# Swapping residues in a nanobody against HypA

The target is the hydrogenase maturation factor HypA from Bacteroidota.

Target sequence: MHELSIVMSIIQIAEQQAATANAAIIEEIELDIGTLSGIEMNAFEFAWQQAVKYTQLQYAVKNINRITGKAMCLDCDTEFAIERYDDACPFCGAHLLNIIQGKELRVKSLLVS

Starting nanobody, numbered sequentially rather than by an antibody scheme: ELQLVESGGGLVQAGGSLTVSCAASGRTDSINAMGWSRQAPGKERELVAGIKRGGSTYYADSVKGRFTISRDNAKNTLYLQMNSLKPEDTAMYYCAAEAWARSPSGTLRLEDYWGQGTQVTVSG

A model of the two together, with the target as the first chain:
Amino acid sequence: MHELSIVMSIIQIAEQQAATANAAIIEEIELDIGTLSGIEMNAFEFAWQQAVKYTQLQYAVKNINRITGKAMCLDCDTEFAIERYDDACPFCGAHLLNIIQGKELRVKSLLVS
Amino acid sequence: ELQLVESGGGLVQAGGSLTVSCAASGRTDSINAMGWSRQAPGKERELVAGIKRGGSTYYADSVKGRFTISRDNAKNTLYLQMNSLKPEDTAMYYCAAEAWARSPSGTLRLEDYWGQGTQVTVSG
Repeated sequence: MHELSIVMSIIQIAEQQAATANAAIIEEIELDIGTLSGIEMNAFEFAWQQAVKYTQLQYAVKNINRITGKAMCLDCDTEFAIERYDDACPFCGAHLLNIIQGKELRVKSLLVS
Repeated sequence: ELQLVESGGGLVQAGGSLTVSCAASGRTDSINAMGWSRQAPGKERELVAGIKRGGSTYYADSVKGRFTISRDNAKNTLYLQMNSLKPEDTAMYYCAAEAWARSPSGTLRLEDYWGQGTQVTVSG
């Protein structure tokens, strides 16, 4: 469903960049995927395995940076790690939070040849 | 190397309008996305608006409906039109770009680039 569409978009971005570099093979791909990105990782990995066949990524090493959620409490200005959107500030108990990181979903780097 | 230079900041009365600009030079064909962030004294930097190469835009809830981001690809210039300005909008406004860089080893990496900022002060 959603993960296959994401994987296909990643492949498109990667192959477009390899083309600008006149590269035939993508040897490695580095992805930033946040823990708050809404991606189910088992579904993502399954979709990846199938979608990369017969692409420039077919034999690429995939490196995933899991970026953990971090929030700022808007009431007390304290930073803290967050695993779910419904977590409260551990210092004051408020629920008004600004998400600083953990929503990432991007191609970070490619090694091409 | 990719460089970003902001301009157009200044002092404006509450309720007024101002446009800030960001001129990009160098490897501008490698730009994947551009945006504006702002930082008020004692506050963390806040992403205000962004625009991807394909034209998709993002706005923070605090500015939605008041600010408009746009890009002139022929001039390699990013704009932020700010309307209905409030004293809370007072900040240093930074242009940012996410662009592909290539190493001699064949690595392509998305890198972040920042301008020096332009000050916007809203009095009222």

Every structure and every effect on binding described here is computed, not measured.

## L108T

Would one anticipate the L108T variant to bind HypA less well than the starting design? Yes, much weaker binding is predicted.

L108, in the nanobody's CDR3 loop, rests against the target's Q17, A21, L110 and V112, and its backbone hydrogen-bonds to that of target L110. With threonine here, the nanobody cannot be placed reliably on HypA. A short, polar side chain is probably a poor filler for this largely greasy patch between helix and strand. The starting design remains the template, the design on which the next swap is made.

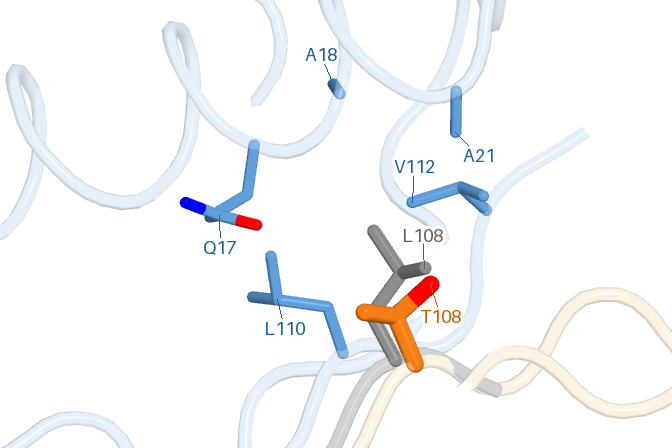
L108T beside target Q17, A21, L110 and V112, with the old side chain in gray, the new one in orange and target residues in blue. Throughout, dashed lines are the polar contacts of just the one model drawn; the text follows the consensus of the predictions, so the two can differ.

## W100V

Is the W100V variant an improvement over the template? No, it's a predicted step backward.

W100, also in CDR3, lies against Q17 on the target's helix and V107 on its strand. The valine variant yields no trustworthy model of the complex. Valine is hydrophobic too, so what it likely lacks is the broad aromatic ring that spans the two. W100 stays.

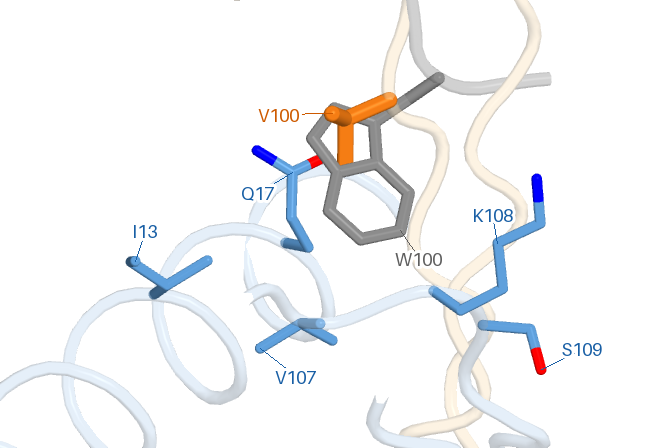
W100V laid onto the template's pose, near target I13, Q17 and V107.

## N32E

Does the N32E variant represent an improvement in binding? No, computed binding is neither better nor worse.

N32 in CDR1 has no consistent contact with HypA. The longer glutamate reaches target Q17 and forms a hydrogen bond, but such a bond may do little more than replace one with water. The template is unchanged.

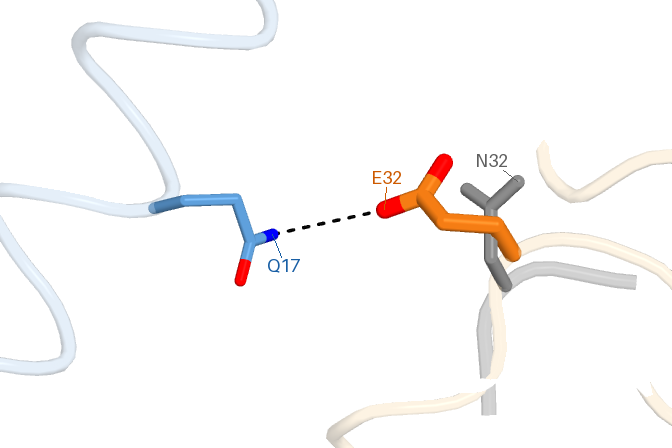
N32E next to target Q17.

## R102Q

If R102Q were made, would binding suffer? No, it is predicted to hold steady.

R102 in CDR3 leans on target A21, whereas glutamine only grazes it. Alanine's methyl group offers nothing to a positive charge, so this small contact probably contributes little. The swap is not carried forward.

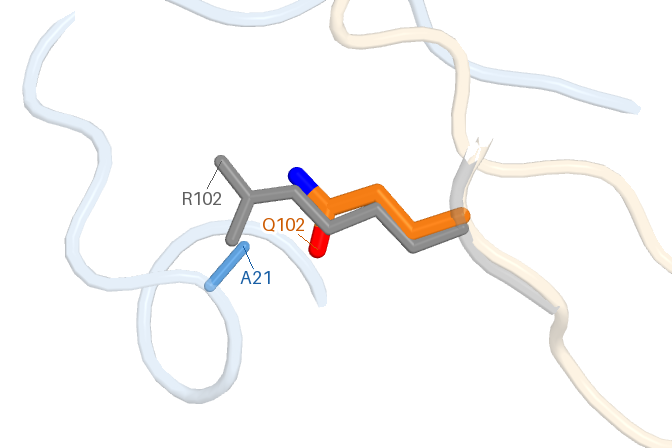
R102Q next to target A21.

## Y58D

Would you expect Y58D to help this nanobody engage HypA? Yes, the prediction is that it helps.

Y58 in CDR2 makes no lasting contact, while the aspartate just reaches K103 in a target loop. A negative charge near a lysine is a plausible source of the gain, though the contact is faint. The gain comes despite the loss of a backbone hydrogen bond between binder G106 and target V112. Y58D joins the template.

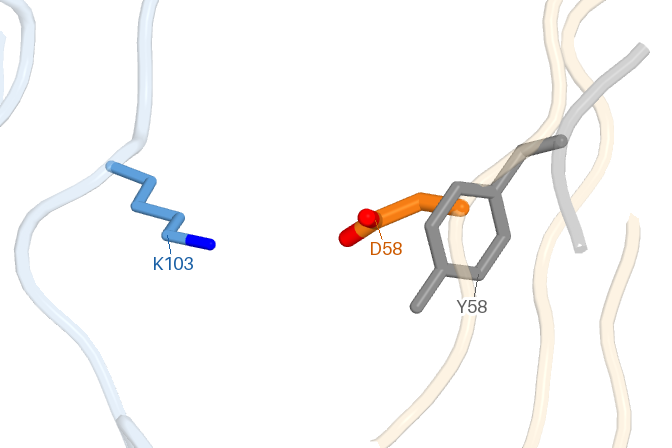
Y58D next to target K103.

## N32E, A33S, S105G and E111L

Would one anticipate weaker binding from N32E, A33S, S105G and E111L together? No, better binding is expected.

In CDR1, E32 now brushes target I13 and Q17. In CDR3, G105 skims target L111 just as the serine did. Binder positions 33 and 111 have no stable contact before or after.

The clearer changes are in the nanobody's framework: E44 settles against target M72, E46 settles against target N98, and R45 makes a backbone hydrogen bond to that same asparagine. Meanwhile, binder L108 comes away from target V112. The swaps may alter how the nanobody sits, but none can be credited individually, and N32E alone made no difference on the earlier template. All four are carried forward.

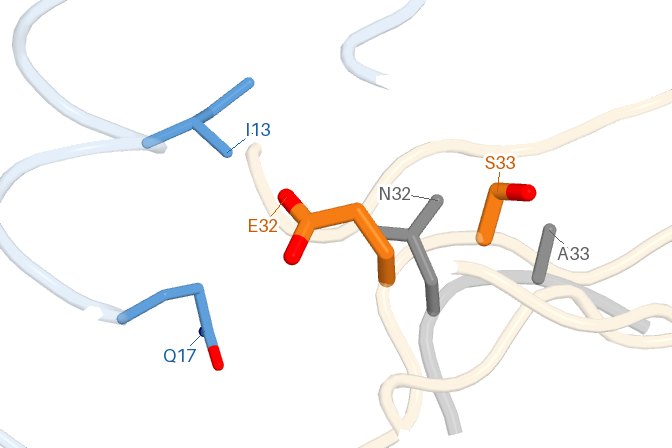
N32E and A33S with target I13 and Q17.

## T107R

Is the T107R variant an improvement over the template? Yes, a predicted improvement.

T107 in CDR3 only glances off target L110 and L111. Arginine lies against L111 and forms a salt bridge with target E28. It seems to suit the site in both of its parts, with a hydrocarbon stem for the leucine and a positive tip for the glutamate.

Its neighbors give something up. Binder R109 loses its salt bridge to target E30 and its packing against target S109, and binder L110 loses a hydrogen bond to target K108, although their backbones stay paired. T107R enters the template.

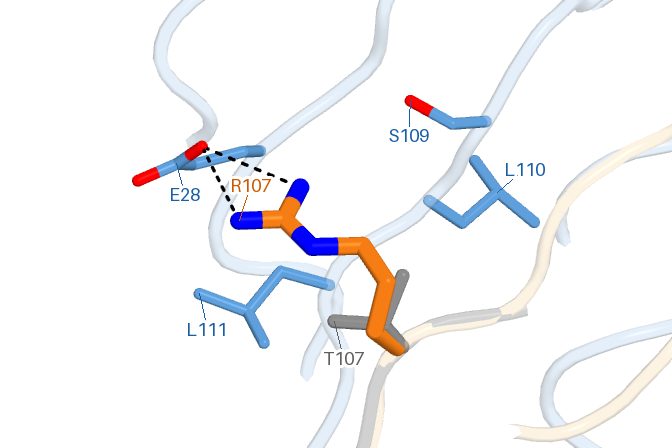
T107R with target E28, S109, L110 and L111.

## L110D

Does the L110D variant represent an improvement in binding? No, it is modelled as a large regression.

The binder's L110, in CDR3, nestles against target R106 and K108. Aspartate keeps the backbone pairing with K108 and adds a salt bridge and a backbone hydrogen bond to R106. Binder D112 also gains a salt bridge to R106.

However, the leucine's packing disappears, as do framework contacts with target D77 and N98. Arginine and lysine have long nonpolar stems, and covering them may be worth more here than pairing with their charges, especially given the cost of stripping water from an aspartate. The leucine stays.

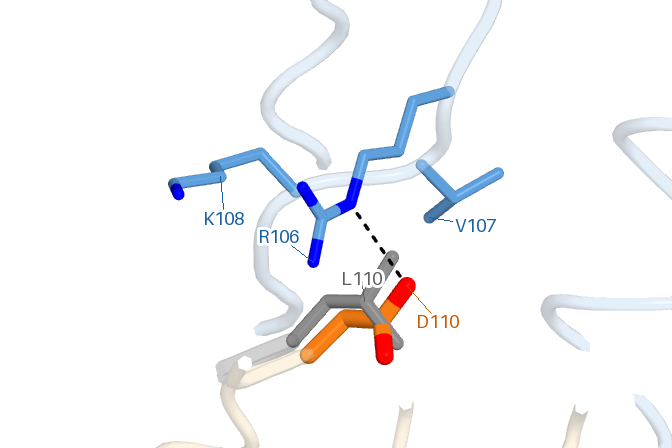
L110D with target R106, V107 and K108.

## R109L

If R109L were made, would binding suffer? No, computed binding stays about level.

In this template, CDR3's R109 is only in light contact with target K108 and S109, and leucine behaves the same way. Trading a charged side chain for a greasy one to so little effect suggests that the position carries little load. The template keeps R109.

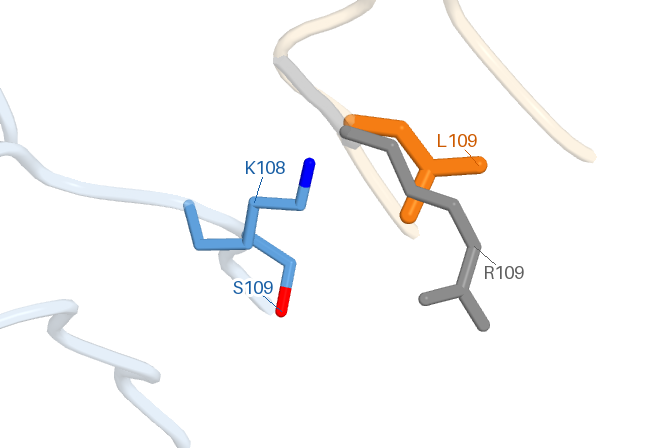
R109L beside target K108 and S109.

## R107E

Would you expect R107E to help the nanobody engage HypA? No, it is predicted to hinder engagement.

Reversing this CDR3 charge removes the salt bridge to target E28 and leaves only a passing touch on target L110 and L111. Binder R109 regains its salt bridge to target E30, but binder L110 slips off target R106 and binder R45 loses its bond to target N98. With threonine and glutamate both trailing arginine, a long, positive side chain near E28 looks like the better match. R107 stays.

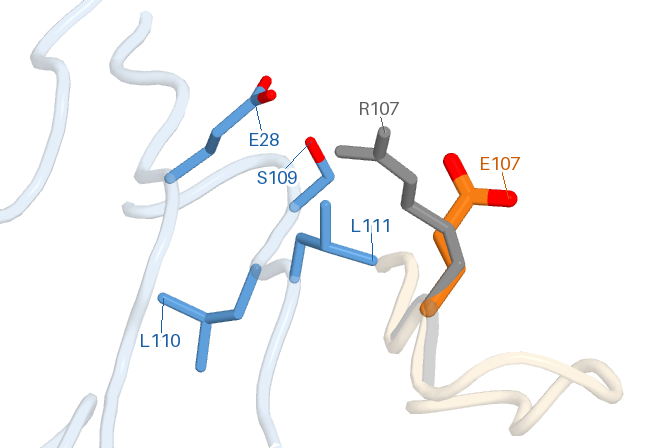
R107E with target E28, S109, L110 and L111.

## D29F, K52S, E98R and R109H

Would one anticipate a variant with D29F, K52S, E98R and R109H to bind less well than the template? Yes, far weaker binding is predicted.

In CDR1, F29 lies on target Q17, T20 and A21, where the aspartate had no regular partner. In CDR2, S52 gives up the lysine's faint contact with target L105, and in CDR3, H109 sits against target S109.

The likeliest culprit is E98R, also in CDR3, which replaces a salt bridge to target R106 with two positive charges side by side. Framework contacts with target M72, D77 and N98 vanish too. Because the swaps come together, the blame remains an inference. None is kept.

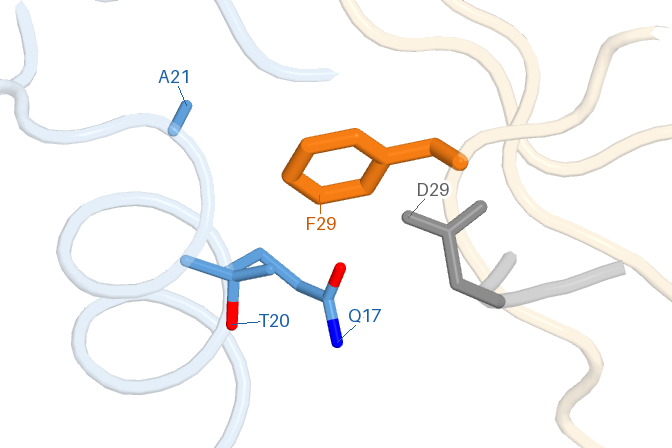
D29F near target Q17, T20 and A21, with the template laid onto the variant's pose.

## R53H, W100T, R107Y and L108Y

Is the combination of R53H, W100T, R107Y and L108Y an improvement over the template? No, the prediction is a long step backward.

R53 in CDR2 has no settled contact, but the others are central to CDR3's grip. W100 now covers target Q17, V107 and L110, R107 pairs with target E28, and L108 rests on target Q17 and L110. No dependable complex emerges for the variant, so its contacts cannot be read. The result fits the earlier single swaps at these three positions, without showing which matters most. The template stands.

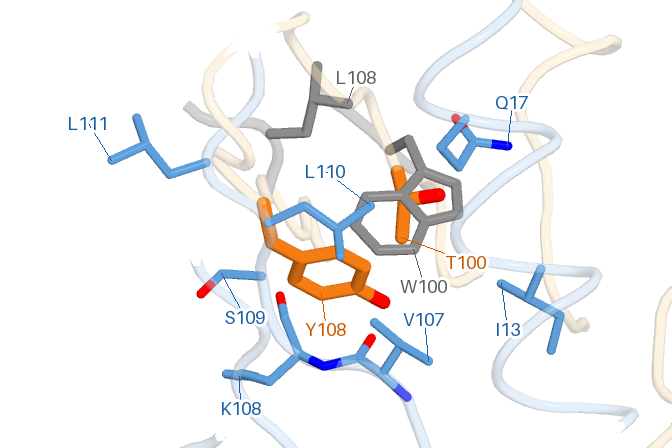
L108Y and W100T laid onto the template's pose, with target I13, Q17, V107 and L110.

## W100H

Does the W100H variant represent an improvement in binding? No, a predicted regression.

Histidine still meets target Q17 and V107, and adds a hydrogen bond to the V107 backbone. But it loses tryptophan's packing against target L110, and the framework lets go of target D77 and N98. A smaller, more polar ring apparently cannot replace the nonpolar surface that tryptophan supplies. The swap is dropped.

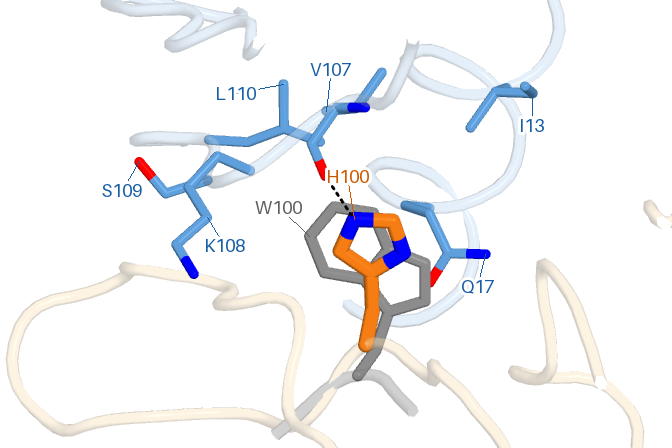
W100H among target I13, Q17, V107 and L110.

## W100R

If W100R were made, would binding suffer? Yes, modelled binding suffers badly.

Like histidine, arginine lies against target Q17 and V107 and bonds to the V107 backbone, but misses target L110. Binder R102 and R107 pick up hydrogen bonds to target A21 and S109, respectively, while binder R45 loses its bond to target N98. Length alone is evidently not enough, and putting a charge in this partly hydrophobic site may explain the larger loss. The template keeps W100.

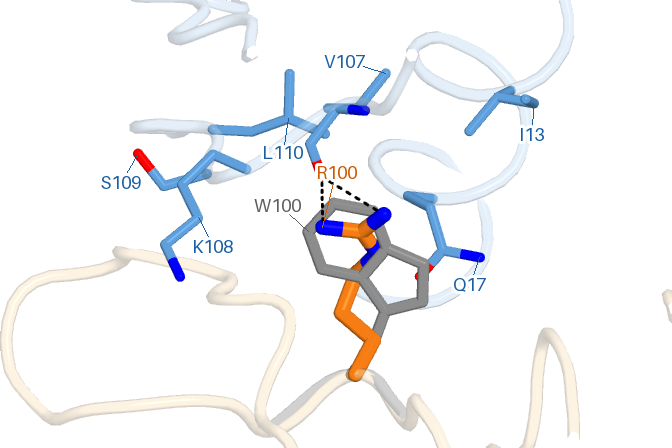
W100R among target I13, Q17, V107 and L110.

## R109H

Would you expect R109H to help the nanobody engage HypA? No, predicted engagement seems unaffected.

Histidine only skirts target K108 and S109, as arginine and leucine do at this CDR3 position. That also suggests R109H was not the main problem when combined with D29F, K52S and E98R. It is not adopted.

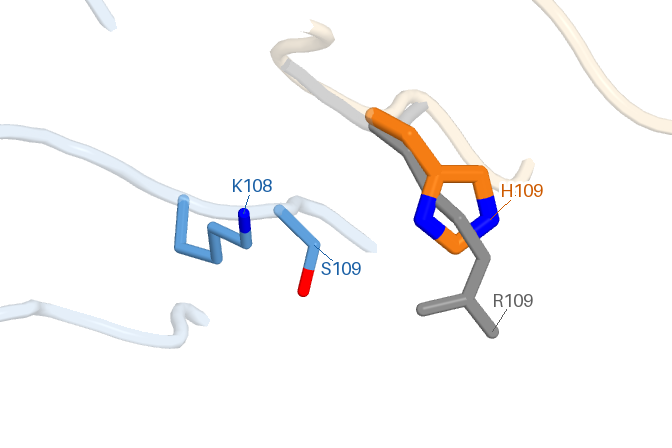
R109H beside target K108 and S109.

## G106N

Would one anticipate the G106N variant to bind less well than the template? No, comparable binding is expected.

In this template, CDR3's G106 once again has its backbone hydrogen bond to target V112. Asparagine preserves it and also rests against the valine. There seems to be room for a side chain, but a polar amide may gain little from a nonpolar neighbor. G106 stays.

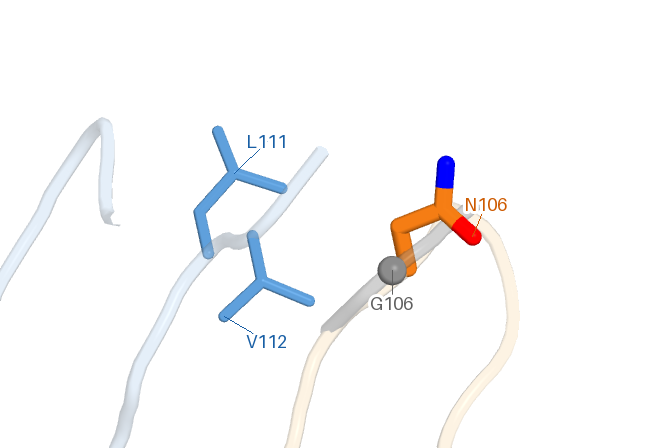
G106N beside target L111 and V112.

## W100Q, G106M, R107I and R109N

Is a variant with W100Q, G106M, R107I and R109N an improvement over the template? No, it is predicted to be far worse.

These CDR3 swaps leave no reliable bound structure to inspect. Binder positions 106 and 109, next to target V112 and S109, have tolerated other swaps. Suspicion therefore falls on losing the tryptophan's packing and R107's salt bridge to target E28, though this variant cannot separate the effects. None is carried forward.

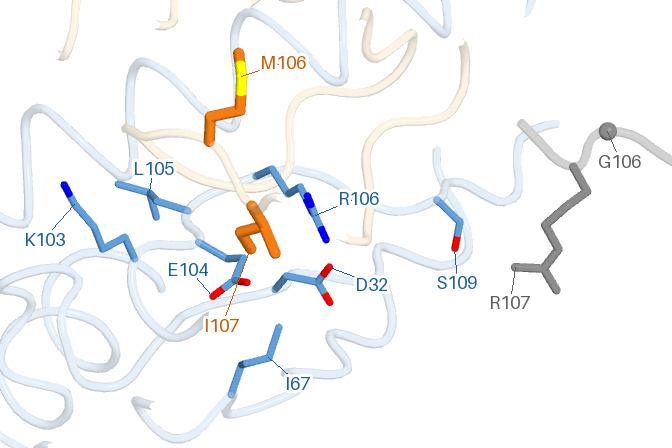
G106M and R107I laid onto the template's pose, with target residues including K103, L105, R106 and S109.

## The resulting design

The best design is the template reached with T107R. It carries N32E, A33S, Y58D, S105G, T107R and E111L, and is predicted to bind far better than the start, with a confidently modelled interface.

Final sequence: ELQLVESGGGLVQAGGSLTVSCAASGRTDSIESMGWSRQAPGKERELVAGIKRGGSTDYADSVKGRFTISRDNAKNTLYLQMNSLKPEDTAMYYCAAEAWARSPGGRLRLLDYWGQGTQVTVSG

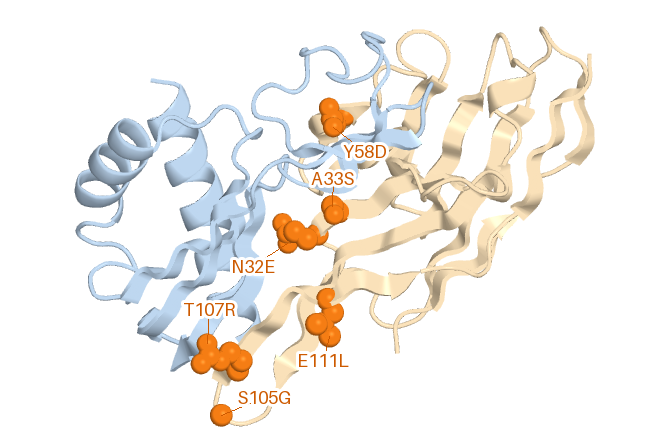
The final complex, with HypA in pale blue, the nanobody in pale orange and the side chains that differ from the start as orange spheres.

## What HypA wants from a binder

The predictions favor a CDR3 that runs along the target's strand, with binder residues 106, 108 and 110 pairing backbone to backbone with target V112, L110 and K108. On that footing, they favor a large aromatic side chain at binder position 100 and a leucine at 108, both bridging helix and strand, plus a leucine at 110 against target R106 and K108.

Around this core they favor complementary charges: binder R107 with target E28, binder E98 with target R106, and binder D58 with target K103, which is a full salt bridge in the final model. The framework adds a salt bridge from K43 to target D77 and contacts with target M72, L96 and N98, although no swap tests these directly.

Binder positions 102, 106 and 109 tolerate the single swaps tried. The predictions disfavor smaller or more polar side chains at 100, 108 and 110, a negative charge at 107 and, less certainly, a positive one at 98. In these models, new hydrogen bonds and salt bridges do not make up for lost hydrophobic packing in the core.